# Reshaping a minibinder against a ginger X8 domain

A tyrosine on one of the target's helices lies amid a site of aromatic rings, small hydrophobic side chains and scattered charges. The target is an X8 domain-containing protein from ginger, Zingiber officinale, and its partner is an 87-residue helical minibinder.

Target sequence: MSGKGPWCVANPNAQTEVLQANIDYVCGIVIGACGAIQEGASCYTTDIVRRASYPMNAYFYMYGHKDINCYFNGTGRIVHDDPGYGNCVYPS

Starting binder: DKEVFDKVRRKLRSGRKKFRDKDEDDQEEFLIKLGQKMYRKISREDPDLLEDADVDLFFGDLHYAATKGDPDEAFDEFEKLLDDLIE

The two are predicted to dock like this:
Amino acid sequence: MSGKGPWCVANPNAQTEVLQANIDYVCGIVIGACGAIQEGASCYTTDIVRRASYPMNAYFYMYGHKDINCYFNGTGRIVHDDPGYGNCVYPS
Amino acid sequence: DKEVFDKVRRKLRSGRKKFRDKDEDDQEEFLIKLGQKMYRKISREDPDLLEDADVDLFFGDLHYAATKGDPDEAFDEFEKLLDDLIE
């Protein structure tokens, strides 16, 4: 069930290389943050913005809903509408 | 690759000096930003270095230090890691 928020998502105008670095950063430090975006998993996507948003939000959820935990070198954006889609449910 | 590590080591040392001038709440924010900046620099300049498990472990330890741990210990450990990788 969604609707709690807030969430942290990737800024859609950030460059792909930066967003990929955000994915790798979170995957390296938050256990389990990246399982859901693997091929065959519920949040798998080829859209780099969505692909980065899931682990960035997992980080934000894990460490608290503070602005600094959605910083990601200026590429994070805090939203209040559920960013989930299809079977992909973001933690909040 | 040693050139990237040397650049990161200089940034870490400069950051450590700035860190010590901040109060406790600003220190947490500074460490989180510093870790993310260093990670991005390595990712851009030599991403193969991020495949080293010790490097990933360091970024987790730095984040822990920013929230719960001992920042001076984290700085010492990362400087040692970078020294070993440069050697």
């Amino acid at each position: 069930m969604s609707g709690k928020g807030p969430w942290c998502v990737a800024n859609p105008n950030a460059q792909t290389e930066v967003l990929q670095a955000n994915i790798d950063y979170v995957c390296g430090i938050v256990i389990g943050a990246c399982g859901a975006i693997q091929e065959g998993a519920s949040c798998y996507t080829t859209d780099i913005v969505r692909r980065a948003s899931y682990p960035m939000n997992a980080y934000f959820y894990m460490y608290g809903h503070k602005d600094i935990n959605c910083y990601f070198n200026g590429t994070g954006r805090i939203v209040h509408d559920d960013p989930g889609y299809g079977n992909c449910v973001y933690p909040s | 690759d040693k050139e990237v590590f040397d650049k990161v080591r200089r940034k870490l040392r400069s950051g450590r000096k700035k860190f010590r001038d901040k109060d406790e709440d600003d220190q947490e924010e500074f460490l989180i930003k510093l870790g993310q900046k260093m990670y991005r620099k390595i990712s851009r300049e030599d991403p193969d270095l991020l495949e080293d498990a010790d490097v990933d472990l360091f970024f987790g330890d730095l984040h822990y230090a920013a929230t719960k741990g001992d920042p001076d210990e984290a700085f010492d450990e990362f400087e040692k890691l970078l020294d070993d990788l440069i050697e």

The binder approaches with helices 2 and 4. Every structure and outcome here is a computed prediction, and no binding has been measured. Each candidate makes one or more swaps in the running best and is compared with it. Swapped residues always belong to the binder, and the residues they touch to the target.

## 1. Gln36Val/Phe59Gly

Gln36, on helix 2, packs against target Tyr25 and hydrogen-bonds to the Phe72 backbone, while its own backbone bonds to Asn73. Phe59, on helix 4, grazes Ile29. The candidate ranks far lower and finds no reliable binding mode. Valine cannot form side-chain hydrogen bonds and glycine may loosen helix 4, so either could be responsible.

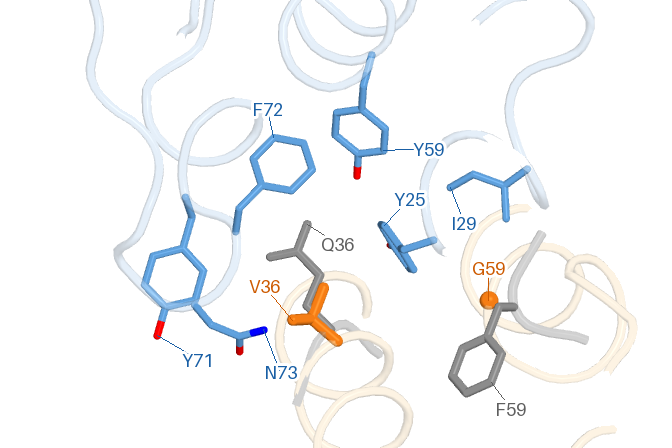
Gln36Val/Phe59Gly overlaid on the earlier pose near Tyr25, Ile29 and Phe72, with old side chains gray, new ones orange and target residues blue. Here and below, any dashes link polar atoms that lie close in one sampled model; the text follows the consensus of the predictions, so the two can differ.

## 2. Lys33Tyr

Lys33, on helix 2, lies against target Ile68 and Tyr71. With tyrosine, the modelled interface deteriorates sharply and the binder's placement becomes uncertain. A rigid ring probably cannot follow this surface as lysine's flexible chain does.

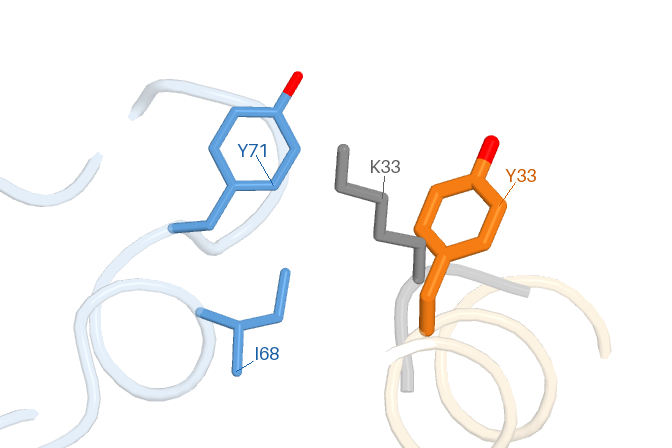
Lys33Tyr beside target Ile68 and Tyr71.

## 3. Tyr39Ala

Tyr39, further along helix 2, rests on target Asp24 and Tyr25 and hydrogen-bonds to their backbone. Alanine ranks much lower, with no dependable pose. Losing both ring and hydroxyl presumably removes an anchor.

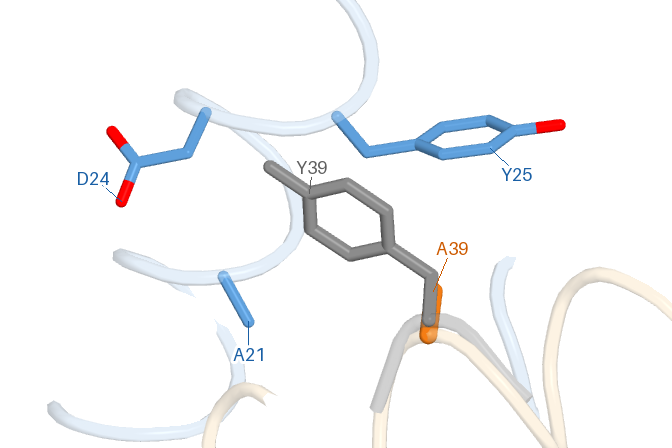
Tyr39Ala overlaid on the earlier pose by target Ala21, Asp24 and Tyr25.

## 4. Ile32Val/Gln36Thr

Ile32, on helix 2, packs against target Ile68, and Gln36 bridges Tyr25 and the Phe72–Asn73 loop. The pair ranks far lower, and the docking is unresolved. Both side chains shorten and may fall short of their partners, though their effects cannot be separated.

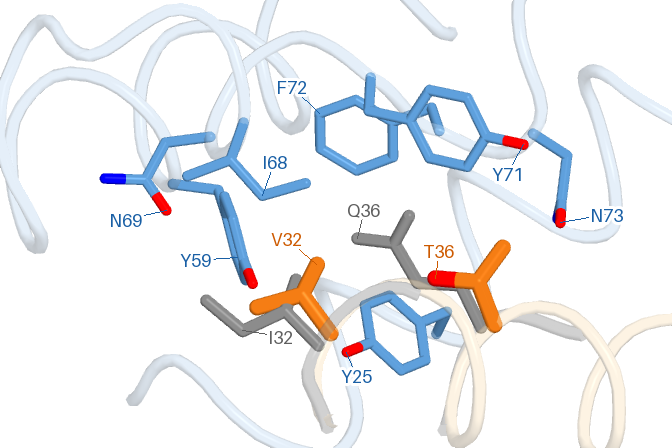
Ile32Val/Gln36Thr overlaid on the earlier pose near target Tyr25, Ile68 and Phe72.

## 5. Glu28Trp

Glu28, on helix 2, forms a salt bridge with Lys66 in a target loop. The modelled interface deteriorates badly, leaving no trustworthy pose. Tryptophan gives up the complementary charge and adds considerable bulk, and either could matter.

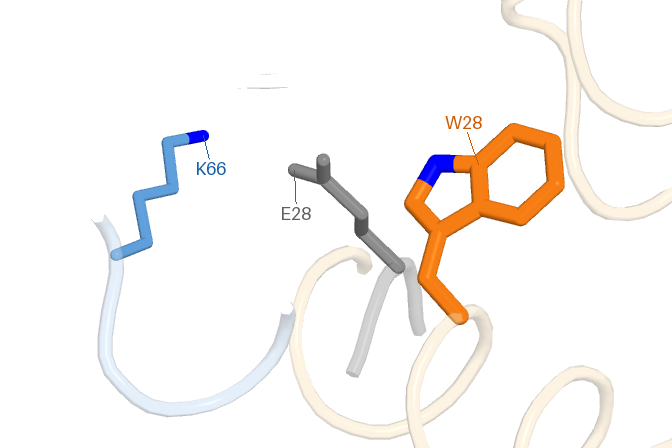
Glu28Trp overlaid on the earlier pose beside target Lys66.

## 6. Gln36Met

Only Gln36 changes here, between target Tyr25 and the Phe72 backbone. Methionine ranks far lower and yields no convincing complex. It has similar reach but no amide, which suggests that this position needs hydrogen bonding as well as packing.

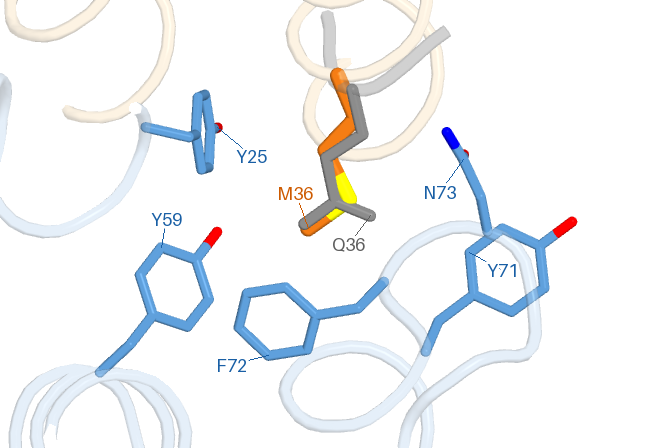
Gln36Met among target Tyr25, Tyr59, Phe72 and Asn73.

## 7. His63Arg

His63, on helix 4, packs against target Tyr59 and Tyr63 and hydrogen-bonds to Tyr59. The modelled interface improves, making this the running best. Arginine keeps those contacts, adds packing on Ile29 and bonds to Asn69, while binder Asp56 settles against Gly28. Its long chain and guanidinium tip seem suited to lying along the rings and reaching a further polar partner.

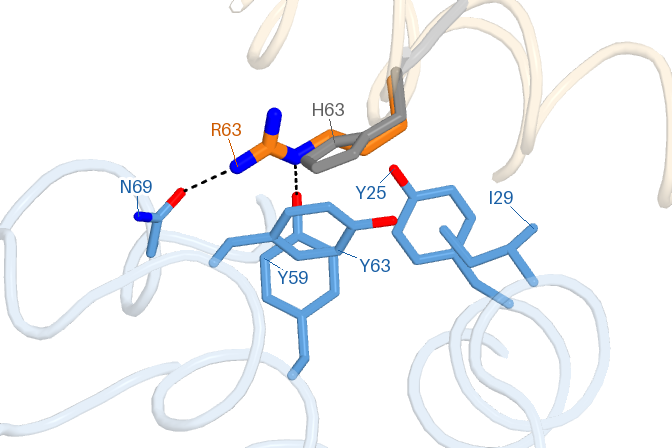
His63Arg with target Ile29, Tyr59, Tyr63 and Asn69.

## 8. Ser43Asp/Arg63Tyr

Ser43, on helix 2, only brushes target Ala21, while Arg63 spans Ile29, Tyr59, Tyr63 and Asn69. This candidate ranks much lower, without a settled pose. Tyrosine may be unable to reproduce arginine's hydrogen bonds, but the new charge near Ala21 could also be at fault.

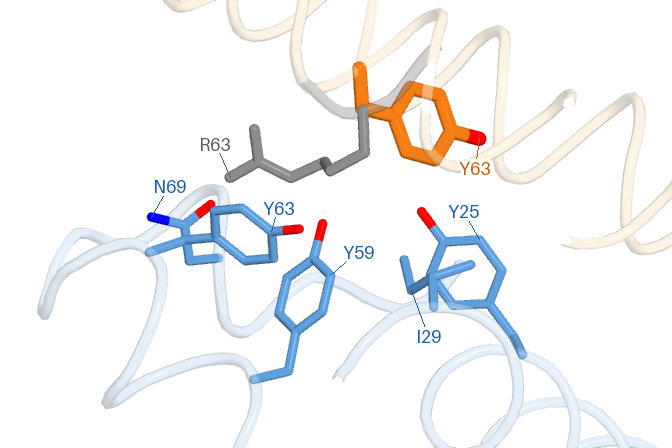
Arg63Tyr overlaid on the earlier pose near target Ile29, Tyr59, Tyr63 and Asn69.

## 9. Glu29Leu/Tyr39Gln

Glu29, on helix 2, leans on target Ile68, and Tyr39 covers Asp24 and Tyr25. The modelled interface deteriorates severely, and no reliable arrangement emerges. Losing the ring would fit the alanine result, although leucine's share is unknown.

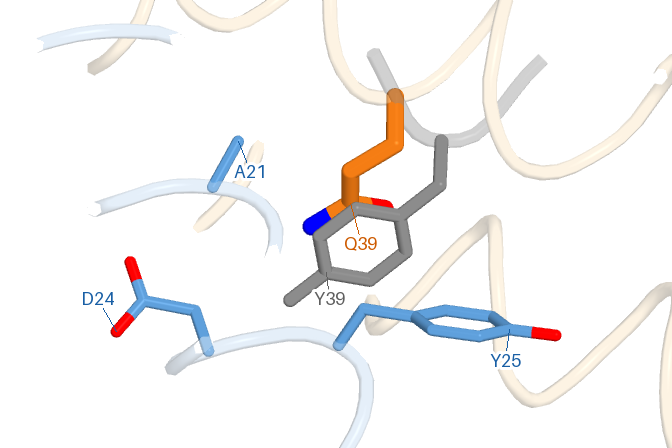
Tyr39Gln overlaid on the earlier pose by target Ala21, Asp24 and Tyr25.

## 10. Glu29Asp/Asp56Arg

Glu29 touches target Ile68, and Asp56, on helix 4, sits against Gly28. Together the swaps rank far lower. Asp29 still meets Ile68, but Arg56 only skims Gly28 and Ile29. Binder Gln36 loses its packing on Phe72 and its bond to Asn73, and binder Phe59 loses a contact with Tyr25, so the disturbance appears to spread beyond the swapped positions.

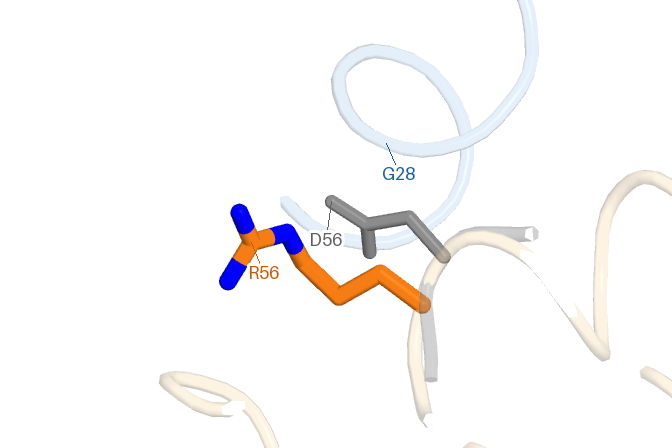
Asp56Arg beside target Gly28.

## 11. Arg40Leu/Phe78Leu

Arg40, on helix 2, packs against target Val18, whereas Phe78, on helix 5, has no lasting target contact. The candidate ranks higher and becomes the running best, carrying both swaps forward. Leu40 keeps the Val18 contact and Leu78 stays off the interface. Binder Arg44 now hydrogen-bonds to Gln15 and makes packing and a salt bridge with Glu17. Leucine may suit Val18 and leave Arg44 room, but neither swap is tested alone.

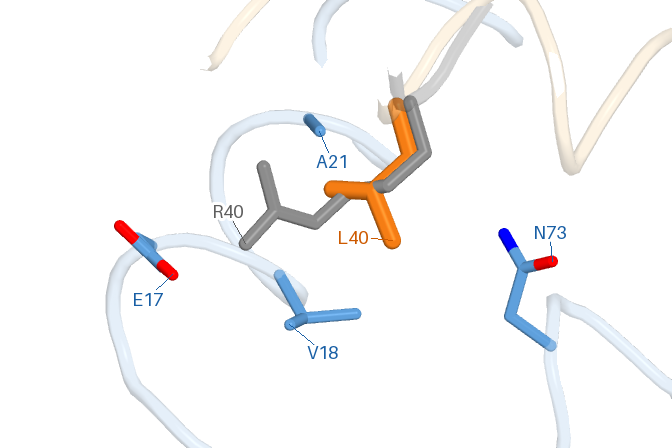
Arg40Leu near target Glu17, Val18, Ala21 and Asn73.

## 12. Gln36Arg/Tyr39Glu

Gln36 now packs on target Tyr25 and Phe72 and hydrogen-bonds to Tyr59 as well as the loop. Tyr39 lies over Asp24 and Tyr25, bonding to the Asp24 backbone. The result ranks far lower, with no credible docking. Arginine may crowd glutamine's niche, while glutamate brings negative charge near Asp24.

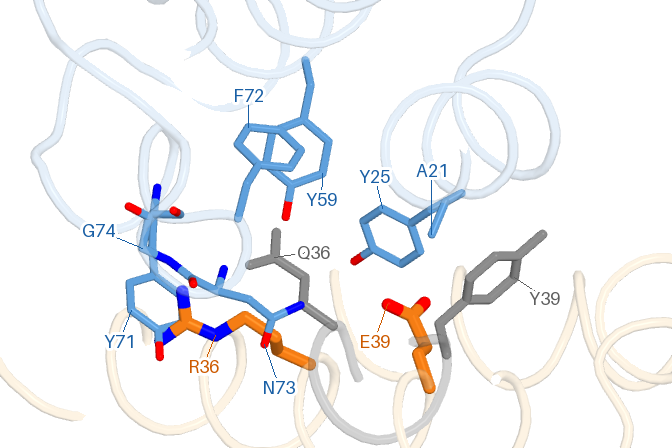
Gln36Arg/Tyr39Glu overlaid on the earlier pose near target Tyr25, Tyr59 and Phe72.

## 13. Tyr39Glu

This time Tyr39, the cover over target Asp24 and Tyr25, changes alone. The modelled interface deteriorates greatly and the binder shifts. Glu39 hydrogen-bonds to and packs on Tyr25, which binder Leu40 and Ser43 also reach. However, the Glu28–Lys66 salt bridge, the Gln36–Asn73 bond and the Leu40–Val18 packing disappear. As with alanine, removing the ring seems to unseat helix 2.

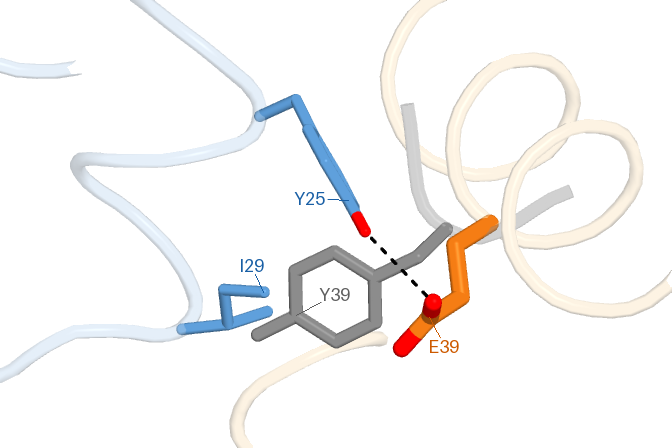
Tyr39Glu by target Tyr25 and Ile29, with the old binder overlaid on the new pose.

## 14. Leu40Gln/Arg63Glu

Leu40 rests on target Val18, and Arg63 bonds to Tyr59 and Asn69. The candidate ranks lower. Gln40 keeps the packing and bonds to the Val18 backbone and Asn22. Glu63 retains arginine's packing and the Tyr59 bond but trades Asn69 for Tyr25. Meanwhile, binder Tyr39 loses its Asp24 bond, and Arg44 loses its Gln15 bond and Glu17 packing. The new hydrogen bonds apparently do not repay these losses.

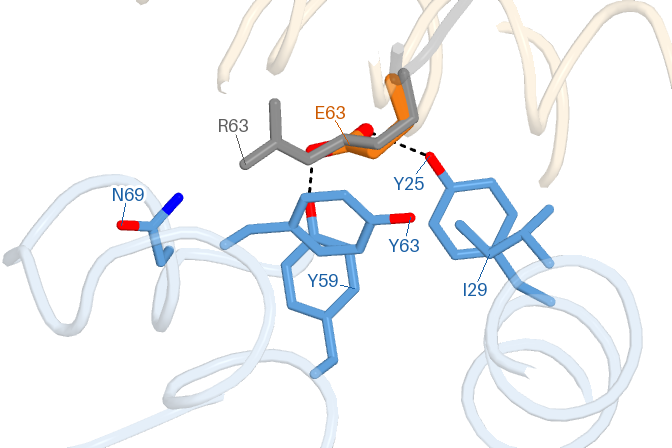
Arg63Glu among target Tyr25, Ile29, Tyr59, Tyr63 and Asn69.

## 15. Phe59Tyr

Binder Phe59 makes glancing contact with target Tyr25 and Ile29. Adding a hydroxyl ranks lower. The new tyrosine holds no consistent target contact, and binder Gln36 loses its bond to the target's Tyr59. The hydroxyl may fit poorly here and disturb the neighbouring polar contacts.

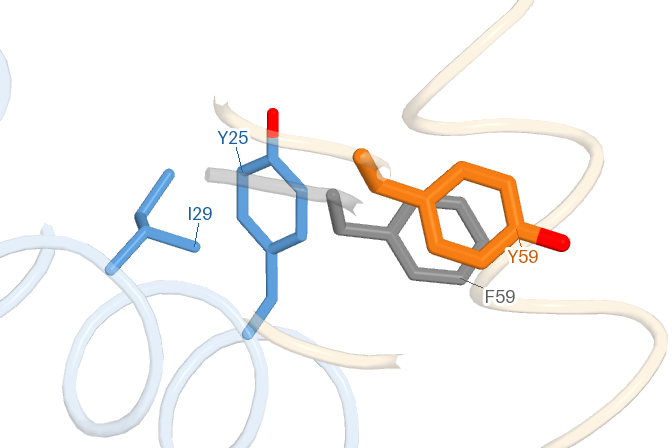
Phe59Tyr beside target Tyr25 and Ile29.

## 16. Gln36Asn

Gln36 links target Tyr25, Tyr59, Phe72 and Asn73. With asparagine, the modelled interface deteriorates steeply and no dependable pose remains. The amide survives on a chain one methylene shorter. Taken with methionine, this suggests that both reach and chemistry matter.

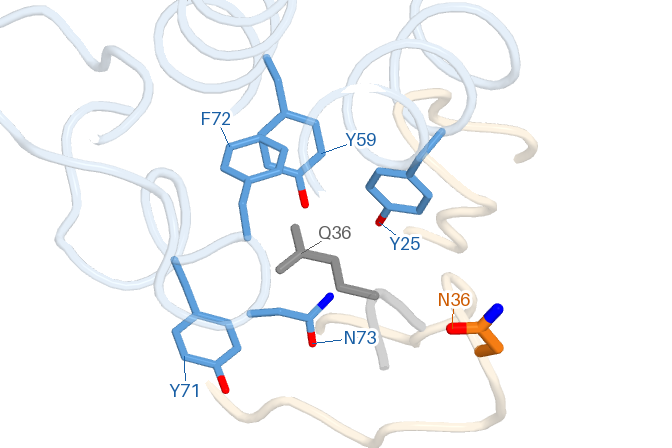
Gln36Asn overlaid on the earlier pose near target Tyr25, Tyr59, Phe72 and Asn73.

## 17. Glu29Thr

Glu29 packs on target Ile68 without a salt bridge. Threonine ranks higher and joins the running best. It touches the same residue, so the contacts do not explain the gain. A small, neutral side chain may suit this hydrophobic neighbour, but the earlier leucine and aspartate came with other swaps and cannot test that idea.

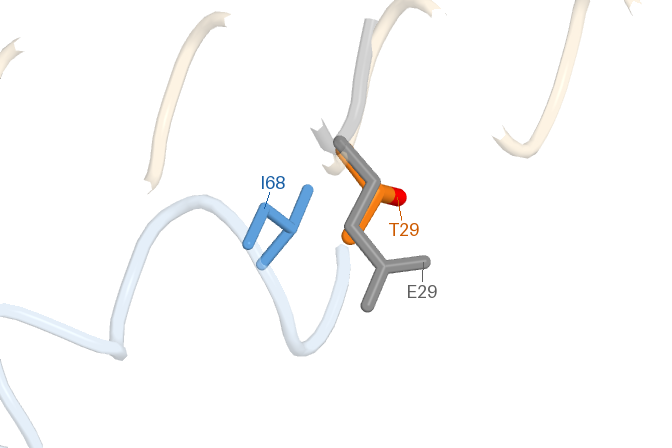
Glu29Thr against target Ile68.

## 18. Asp56Arg

Asp56, which sits against target Gly28, now changes by itself. The modelled interface deteriorates, though less than in candidate 10, which had a different background. Arg56 again barely reaches Gly28 and Ile29. A short side chain may nestle better against the backbone that glycine exposes, although charge could also contribute.

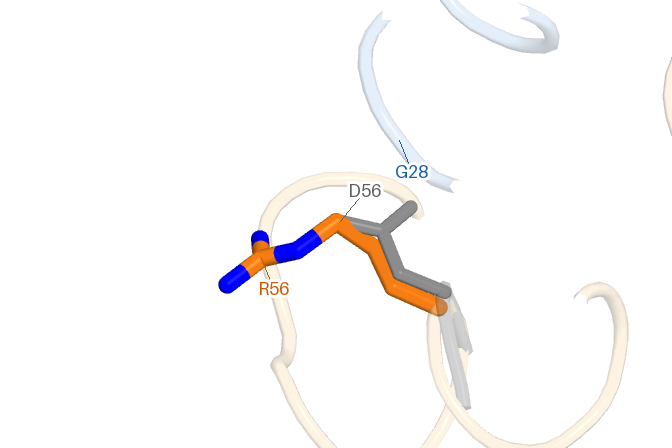
Asp56Arg next to target Gly28.

## 19. Arg44Tyr

Arg44, on helix 2, hydrogen-bonds to target Gln15 and pairs with Glu17. Tyrosine ranks far lower, and the binder has no well-defined placement. Losing the salt bridge is a likely cause.

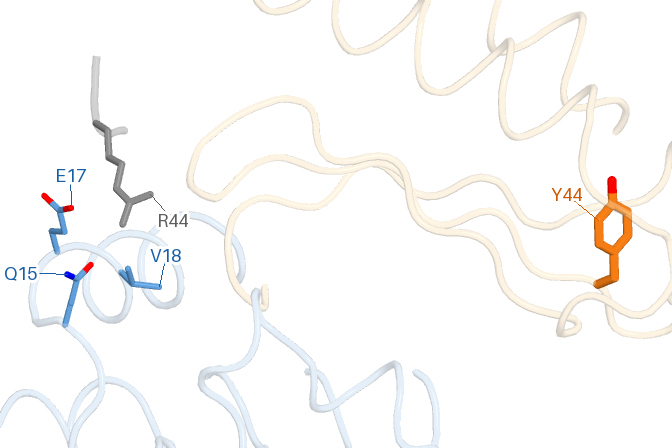
Arg44Tyr overlaid on the earlier pose near target Gln15, Glu17 and Val18.

## What this target wants

The best design overall is candidate 17, carrying Glu29Thr/Arg40Leu/His63Arg/Phe78Leu. It ranks far higher than the start, and its interface is predicted with confidence.

Final binder: DKEVFDKVRRKLRSGRKKFRDKDEDDQETFLIKLGQKMYLKISREDPDLLEDADVDLFFGDLRYAATKGDPDEAFDELEKLLDDLIE

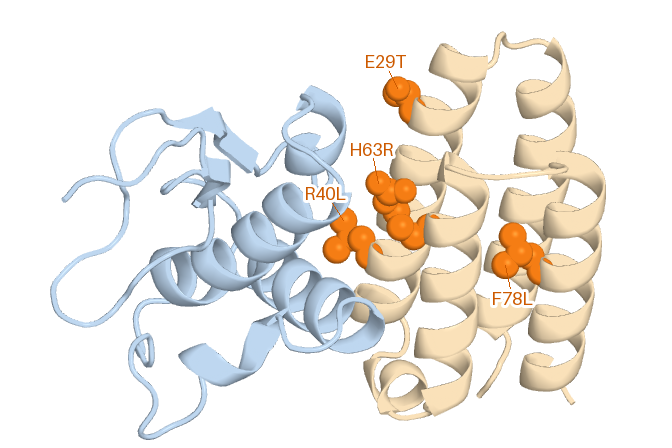
The final complex, with the target pale blue, the binder pale orange and side chains that differ from the start as orange spheres.

The predictions favor a helix 2 anchored around target Tyr25. Binder position 36 needs glutamine's full-length amide to reach the Phe72 backbone, and position 39 needs tyrosine over Asp24 and Tyr25. Complementary charges flank them, with binder Glu28 facing Lys66 and binder Arg44 facing Glu17. Binder Thr29, Ile32 and Lys33 cover Ile68, and Leu40 meets Val18 and Asn73, although the separate value of Ile32 and Leu40 is untested.

On helix 4, the predictions favor arginine at 63, reaching across the target's tyrosines to Asn69, phenylalanine at 59 against Tyr25, and a short aspartate at 56 beside Gly28.

They argue against shortening Gln36 or removing its amide, stripping the ring from Tyr39, and replacing Glu28, Lys33 or Arg44 with bulky aromatics. A hydroxyl on Phe59 and arginine at 56 are also disfavored, as are new hydrogen bonds that come at the expense of established contacts.